Student: What surface does the binder cover on this target, a transposase IS200-like domain-containing protein from Bacteroidota?

Tutor: A hydrophobic patch on the target's helices and the neighboring loops, which carry arginines and tryptophans. All structures and binding outcomes here are predicted, not measured.

Student: Here is the target: MRLRLSPGDASAIRSRIKIIPILQNLTGWCNLTCMAIHTAVHHSGIYFITFTCYRWLRLFEMANAYSEVYNFFGILNRQGHQVLGYVIMPNHVHMLLYFCTTGQPLNTVIGNGKRFIGYEIIRRLKAKGADAVLHLLKEGVSPVESKKGKLHQLWQDTFDVKVCRTEKFILQKLNYLHANPSRGRWKLCNEPYEYEHSSAAFYEIGKRDNIWLKDYRDFLALVQD

And the starting 63-residue binder: MKTEQEAAFDILAAGLEDARDIPDFKELARETYRILKRFFAENGPTPSSEELLEEFRKRFLDS

Backbone model:
């Protein structure tokens, strides 16, 4: 099955993106970040995005920084993007996003959000006197980045994005992210809708607390079924 | 009261427990071990530092 936003545009875009991500996995990512040519996402579409704290540290929990992620979602909404689903785990975020291109690539939009969330996490950790974790985050900075003035390493991955080409894939990722708090080692809740920092209650029981959260079904004209 | 070494161990170990299912877990664990060793070296190794390093190896690297 093939994703199509429009026959000509979707086909050409998918072909280039598909080839580039495969090469990224085979060649290591430092060369690609230096060039930034095949990691840049310039096209409108629905994307599954993950960002994970450095060393999987539970920084959102330690800093109680969930509100900063919600602030980022609000900024995305004001920029014309639409959050279609999310979960904020103690150490990582999953989200479904309708990206409506505005001239900046998705990479930059997400990178800016991660930077501002990271600054607030550090500020809150300092305010709590969390010296051990602050020291570990300092140890994570490479010598090159340290010379450029970077003081703390907040994130494990630079950019983890998957394009959502079909409703089946969107639903698969939505179900995955909603189940995350109740599965595996987490056991944060019994049922997905019980976890506070998740879109599960919006979808499962109609809870409408956040104006920036939209139903993915309203955006299905953008994908193939 | 936890020493700074014990706190660093606990924080890093919790992250690795959360990540056990990723495909590159052993690589992550080895890199995390290097970070812990460097942290201990900078703060002066103690007998408990060596015990914590051995516990790390047994828990994340040997099995």

What if the binder's first helix takes isoleucine 11 to alanine and glycine 15 to alanine?

Tutor: Ile11 rests against the target's Leu57, Met62, Val133 and Leu136, while Gly15 grazes its Arg55 and Trp56. Predicted affinity decreases sharply, with no reliable pose. Alanine may leave the hydrophobic patch uncovered or crowd position 15; the pair hides which.

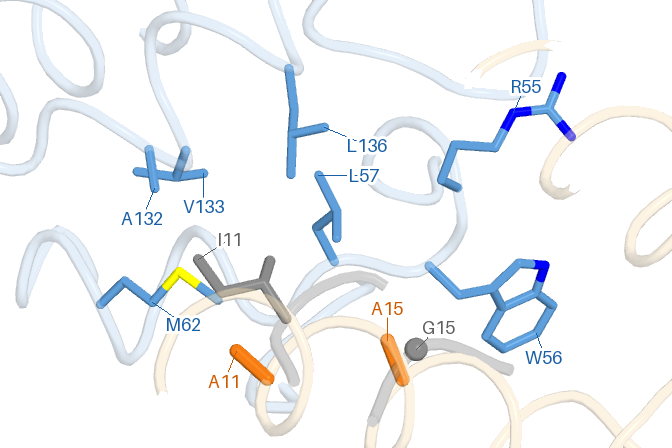
Isoleucine 11 and glycine 15 to alanine, overlaid on the earlier pose near target Trp56, Met62 and Leu136, with old side chains gray, new ones orange and target residues blue. In every panel, a dashed line is a polar contact in that particular model; the text counts only contacts that most of the models share.

Student: And arginine 38 to tyrosine, in the second helix?

Tutor: Arg38 forms a salt bridge with the target's Glu139. The mutant badly underperforms in silico and finds no clear placement, plausibly because neutral tyrosine cannot supply that charge pairing.

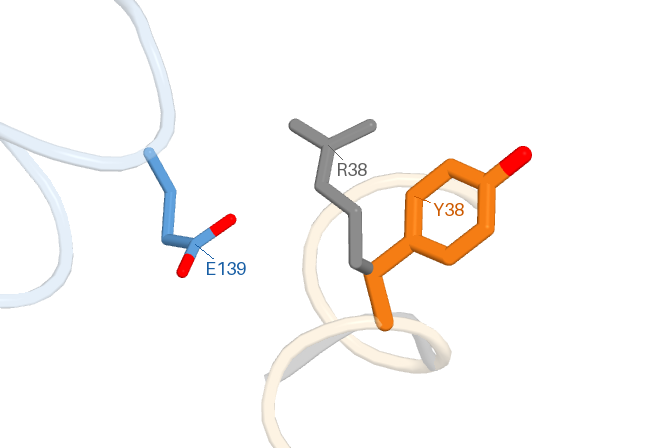
Arginine 38 to tyrosine, overlaid near target Glu139.

Student: What about glutamate 4 to tyrosine, aspartate 18 to leucine and alanine 19 to tyrosine?

Tutor: In the first helix, Glu4 brushes the target's Asp131 and Ala132, and Ala19 meets its Trp56. Asp18 pairs with target Arg58, hydrogen-bonds to Asn91 and touches Trp186. Computed binding goes far down, and docking is uncertain. Losing Asp18's polar contacts is one possible cause.

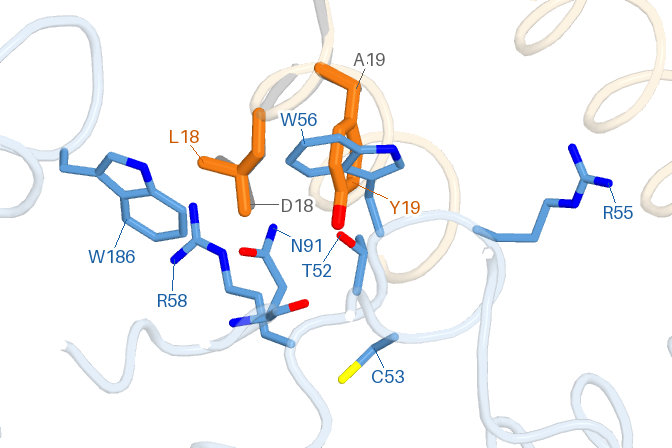
Aspartate 18 to leucine and alanine 19 to tyrosine, overlaid near target Trp56, Arg58 and Asn91.

Student: Leucine 12 to serine?

Tutor: Leu12, in the first helix, leans on the target's Leu136. This is a large predicted loss, without a dependable pose. Small, polar serine probably cannot replace that hydrophobic contact.

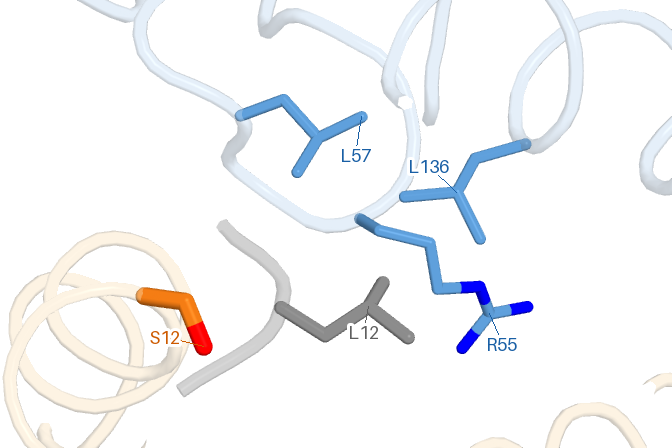
Leucine 12 to serine, overlaid near target Leu57 and Leu136.

Student: Glutamate 4 to leucine?

Tutor: Glu4 hardly reaches the target's Asp131 and Ala132. The mutant outperforms the start in silico and becomes the current lead. Leu4 settles against both residues, likely adding nonpolar contact while removing a negative charge beside the aspartate.

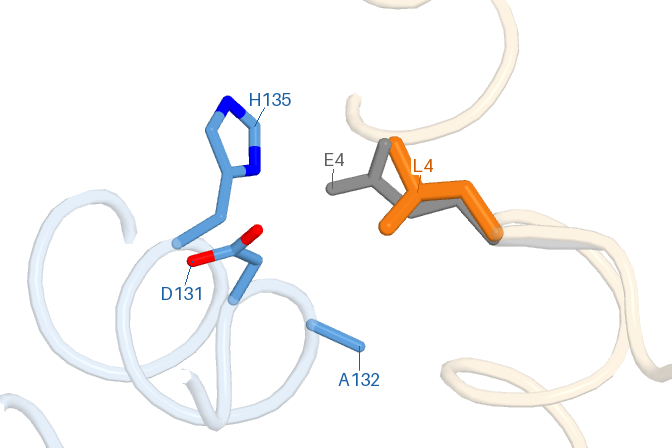
Glutamate 4 to leucine beside target Asp131, Ala132 and His135.

Student: How about aspartate 18 to glutamate with arginine 38 to lysine?

Tutor: These form salt bridges with the target's Arg58 and Glu139, respectively. Predicted affinity decreases steeply, and no convincing complex emerges. Both charges are preserved, so reach or shape may matter at either site.

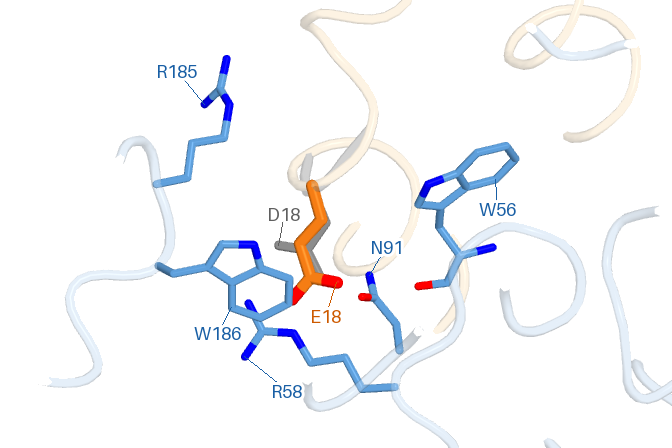
Aspartate 18 to glutamate, overlaid near target Arg58, Asn91 and Trp186.

Student: Aspartate 18 to histidine with alanine 19 to isoleucine?

Tutor: Asp18 engages the target's Arg58, Asn91 and Trp186, and Ala19 its Trp56. The predicted loss is large and the pose unresolved. Histidine lacks the negative charge, and isoleucine may crowd the tryptophan.

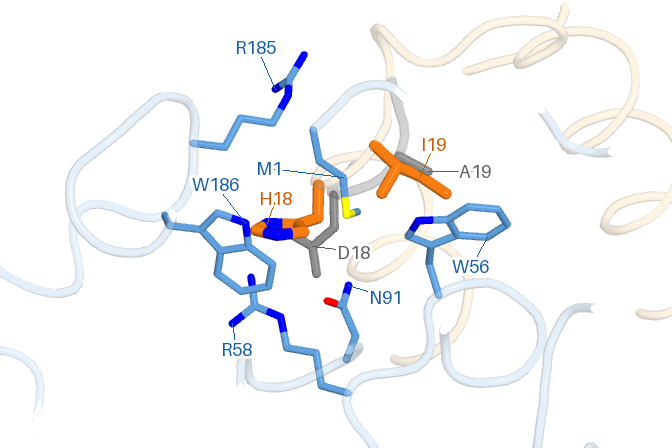
Aspartate 18 to histidine and alanine 19 to isoleucine, overlaid near target Trp56 and Arg58.

Student: Glutamate 31 to aspartate?

Tutor: From the second helix, Glu31 lies against the target's Arg55 and pairs with its charge. Computed binding is essentially unchanged, so the current lead stays. Asp31 gives up the packing but keeps the salt bridge, which apparently suffices.

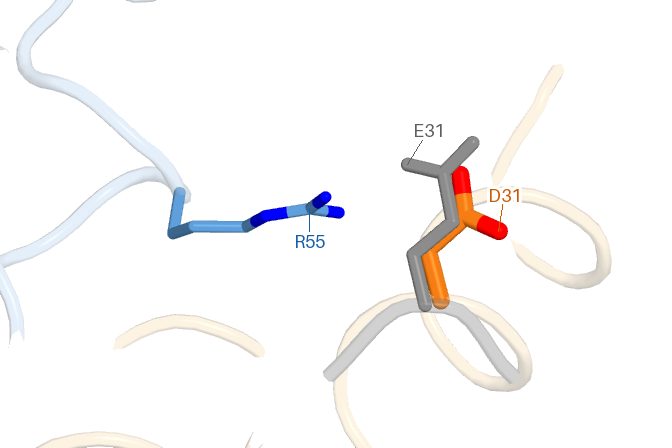
Glutamate 31 to aspartate beside target Arg55.

Student: Proline 23 to glutamate, isoleucine 35 to leucine and asparagine 43 to arginine?

Tutor: Pro23, in a loop, has no lasting target contact. In the second helix, Ile35 touches the target's Arg55 and Asn43 skims its His135. The mutant underperforms heavily in silico, with no trustworthy pose. The contacts don't explain why.

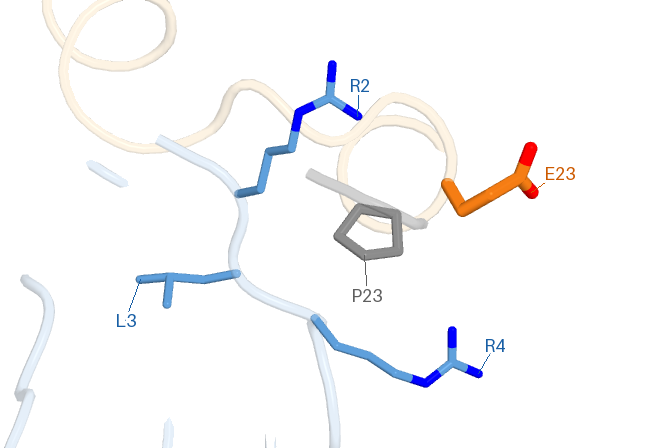
Proline 23 to glutamate, overlaid near target Arg2, Leu3 and Arg4.

Student: Alanine 14 to glutamine with isoleucine 35 to phenylalanine?

Tutor: Ala14, in the first helix, makes no consistent contact, and Ile35 reaches only the target's Arg55. Predicted affinity increases greatly, making this the current lead. Gln14 meets target Arg58, while Phe35 spans Arg55, Leu136 and Glu139. The binder's Leu4 trades target Asp131 for His135, and Asp18 loses its hydrogen bond. Both larger side chains may fill unused space, but their shares are unknown.

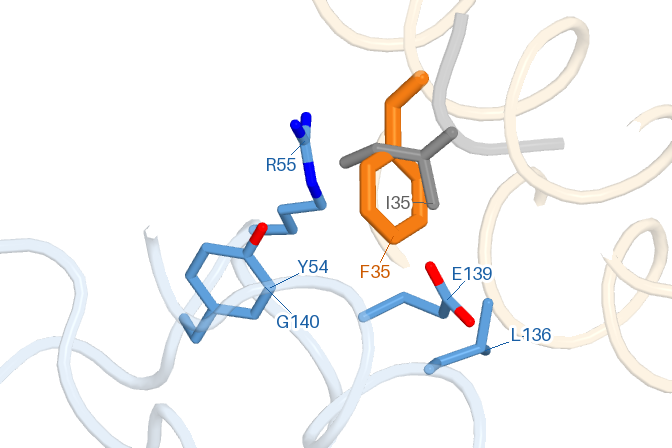
Isoleucine 35 to phenylalanine among target Arg55, Leu136 and Glu139.

Student: Aspartate 18 to glutamate with glutamate 31 to aspartate?

Tutor: Asp18 contacts the target's Arg58 and Trp186, while Glu31 now scarcely meets its Arg55. Computed binding goes down a long way. Glu18 keeps those contacts and Asp31 pairs with Arg55, but the binder shifts and Leu4 leaves target His135. Since Asp31 is neutral in the earlier lead, the longer Glu18 is the likelier cause.

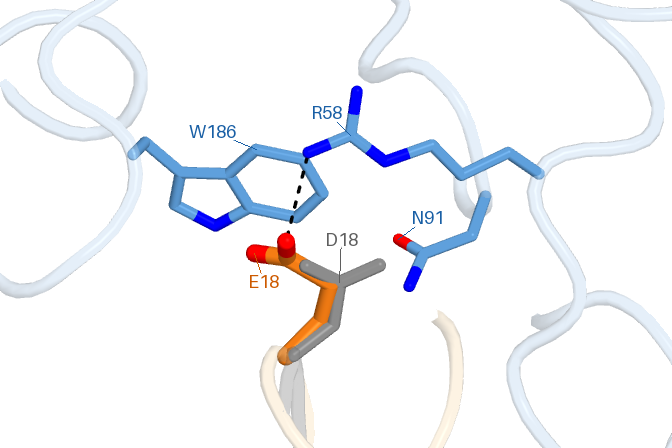
Aspartate 18 to glutamate near target Arg58, Asn91 and Trp186, with the old binder overlaid on the new pose.

Student: Alanine 8 to leucine with phenylalanine 39 to tyrosine?

Tutor: Ala8, in the first helix, touches the target's Leu136; Phe39, in the second, covers its His135, Leu136 and Glu139. The result is a large predicted loss. Leu8 adds target Ala132 and His135, but Tyr39 retains only His135. The binder's Leu4 and Phe35 lose target His135 and Arg55, respectively. Extra bulk may disturb an already snug fit.

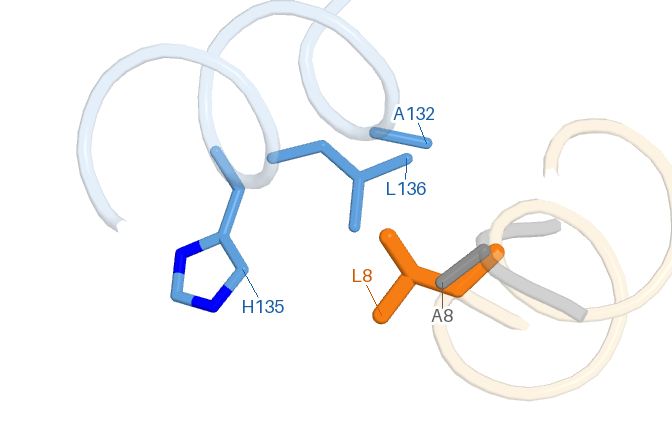
Alanine 8 to leucine beside target Ala132, His135 and Leu136.

Student: Alanine 7 to leucine, isoleucine 11 to histidine and glutamate 42 to lysine?

Tutor: Ala7, in the first helix, grazes the target's Ala132, and Ile11 covers its Leu57, Met62, Ala132, Val133 and Leu136. Glu42, in the second, sits near the like-charged target Glu139. This mutant outperforms the current lead in silico and replaces it.

Leu7 presses on Ala132, His11 keeps only Met62, and Lys42 forms a salt bridge with Glu139. Elsewhere, the binder's Asp18 regains its hydrogen bond, Phe35 reaches target Tyr54, and Leu28 leaves target Trp56. Added packing and turning repulsion into attraction may offset lost contacts at position 11, though no mutation is isolated.

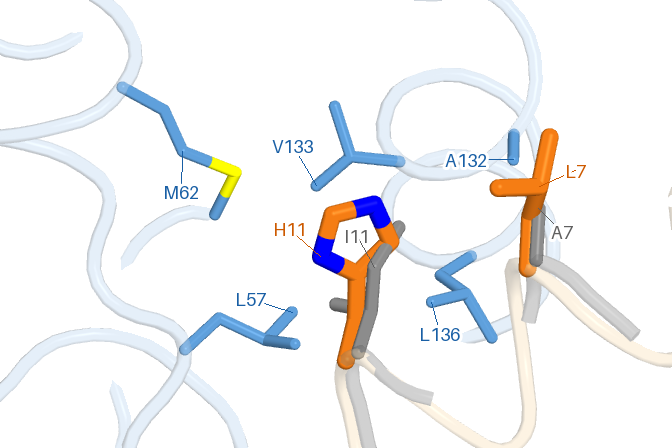
Isoleucine 11 to histidine and alanine 7 to leucine near target Met62, Ala132 and Leu136.

Student: Leucine 12 to tyrosine with aspartate 18 to leucine?

Tutor: Leu12 now touches the target's Arg55 and Leu136, and Asp18 holds its Arg58, Asn91 and Trp186. Predicted affinity decreases drastically, leaving no credible pose. Tyrosine may be too large, and leucine cannot make aspartate's polar bonds.

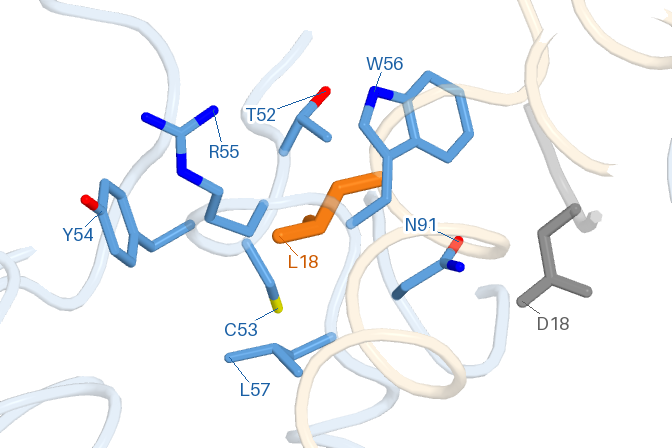
Aspartate 18 to leucine, overlaid near target Trp56 and Asn91.

Student: Aspartate 18 to glutamine with alanine 19 to isoleucine?

Tutor: Asp18 has those same partners, and Ala19 sits against the target's Trp56. Computed binding goes sharply down, with placement uncertain. Glutamine can hydrogen-bond but is longer and uncharged; isoleucine's bulk could also be responsible.

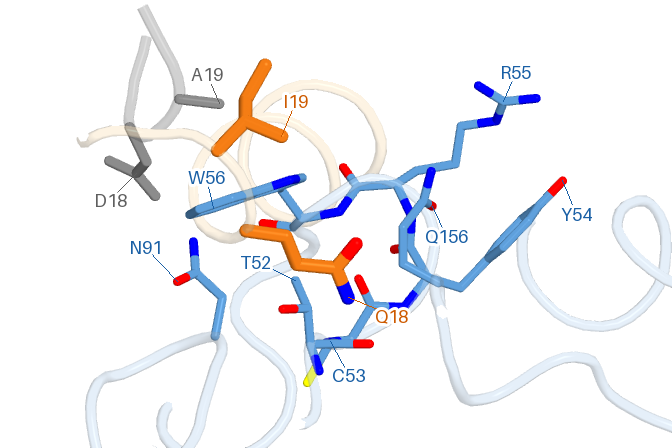
Aspartate 18 to glutamine and alanine 19 to isoleucine, overlaid near target Trp56 and Asn91.

Student: Leucine 12 to tryptophan with glutamate 31 to arginine?

Tutor: Leu12 contacts the target's Arg55 and Leu136, and Glu31 only brushes Arg55. The mutant falls far behind in silico and has no settled pose. Tryptophan may not fit, and Arg31 may repel the target's arginine.

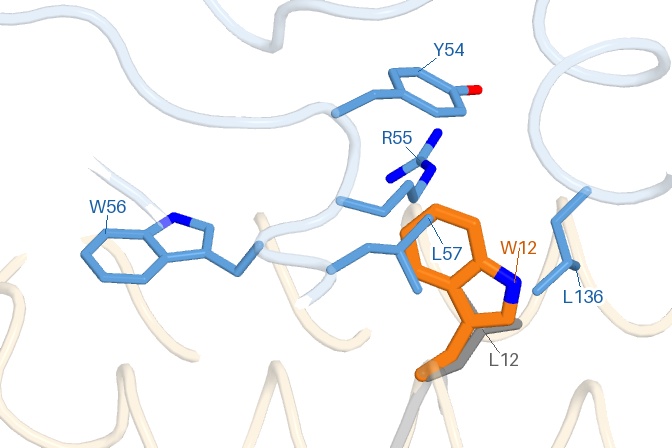
Leucine 12 to tryptophan, overlaid near target Arg55 and Leu136.

Student: Glutamate 17 to proline with lysine 42 to asparagine?

Tutor: Glu17, in the first helix, pairs with the target's Arg185, and Lys42 with its Glu139. A large predicted loss follows, without a reliable complex. Neither replacement can form a salt bridge, and proline may distort the helix.

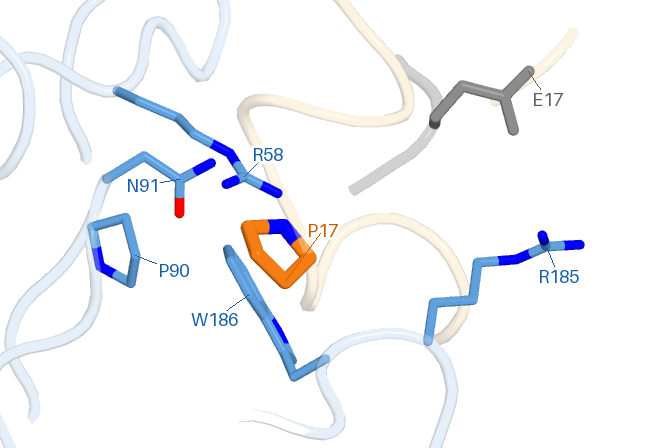
Glutamate 17 to proline, overlaid near target Arg58 and Arg185.

Student: Arginine 20 to proline?

Tutor: Arg20, late in the first helix, lies against the target's Arg185 despite their like charges. Predicted affinity decreases greatly, and the pose is undefined. Lost packing or a disrupted backbone probably outweighs any relief from repulsion.

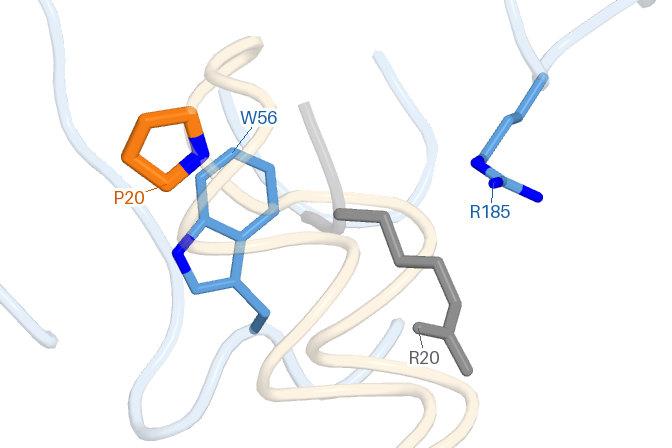
Arginine 20 to proline, overlaid near target Trp56 and Arg185.

Student: Which design is best overall?

Tutor: The one carrying Leu4, Leu7, His11, Gln14, Phe35 and Lys42, which has a confidently modelled interface and far outperforms the start in silico: MKTLQELAFDHLAQGLEDARDIPDFKELARETYRFLKRFFAKNGPTPSSEELLEEFRKRFLDS

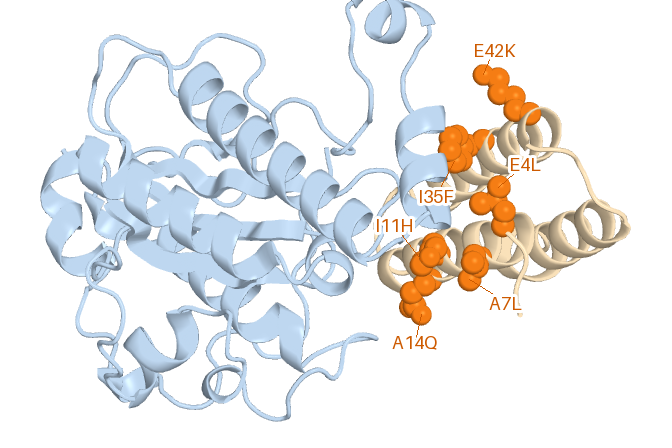
The whole final complex, with the target pale blue, the binder pale orange and side chains that differ from the start as orange spheres.

Student: So what does this target want from a binder?

Tutor: The predictions favor nonpolar side chains around the target's Ala132, His135 and Leu136: leucines at binder positions 4, 7 and 12, a small alanine at 8, and phenylalanines at 35 and 39. Position 11 can take histidine against target Met62, at least alongside Leu7 and Lys42.

They also favor complementary charges, with binder Glu17 facing target Arg185, Asp18 facing Arg58, and Lys42 facing Glu139. Gln14 adds contact with target Arg58, Ala19 fits against its Trp56, and position 31 tolerates either acid. Arg38 is worth keeping, although it ends up near target Arg55 without its original salt bridge.

They disfavor serine at 12, tyrosine at 38 and proline at 20. Every mutant that replaces Asp18, or enlarges position 8, 12 or 19, also shows a large predicted loss, though always in company with other mutations.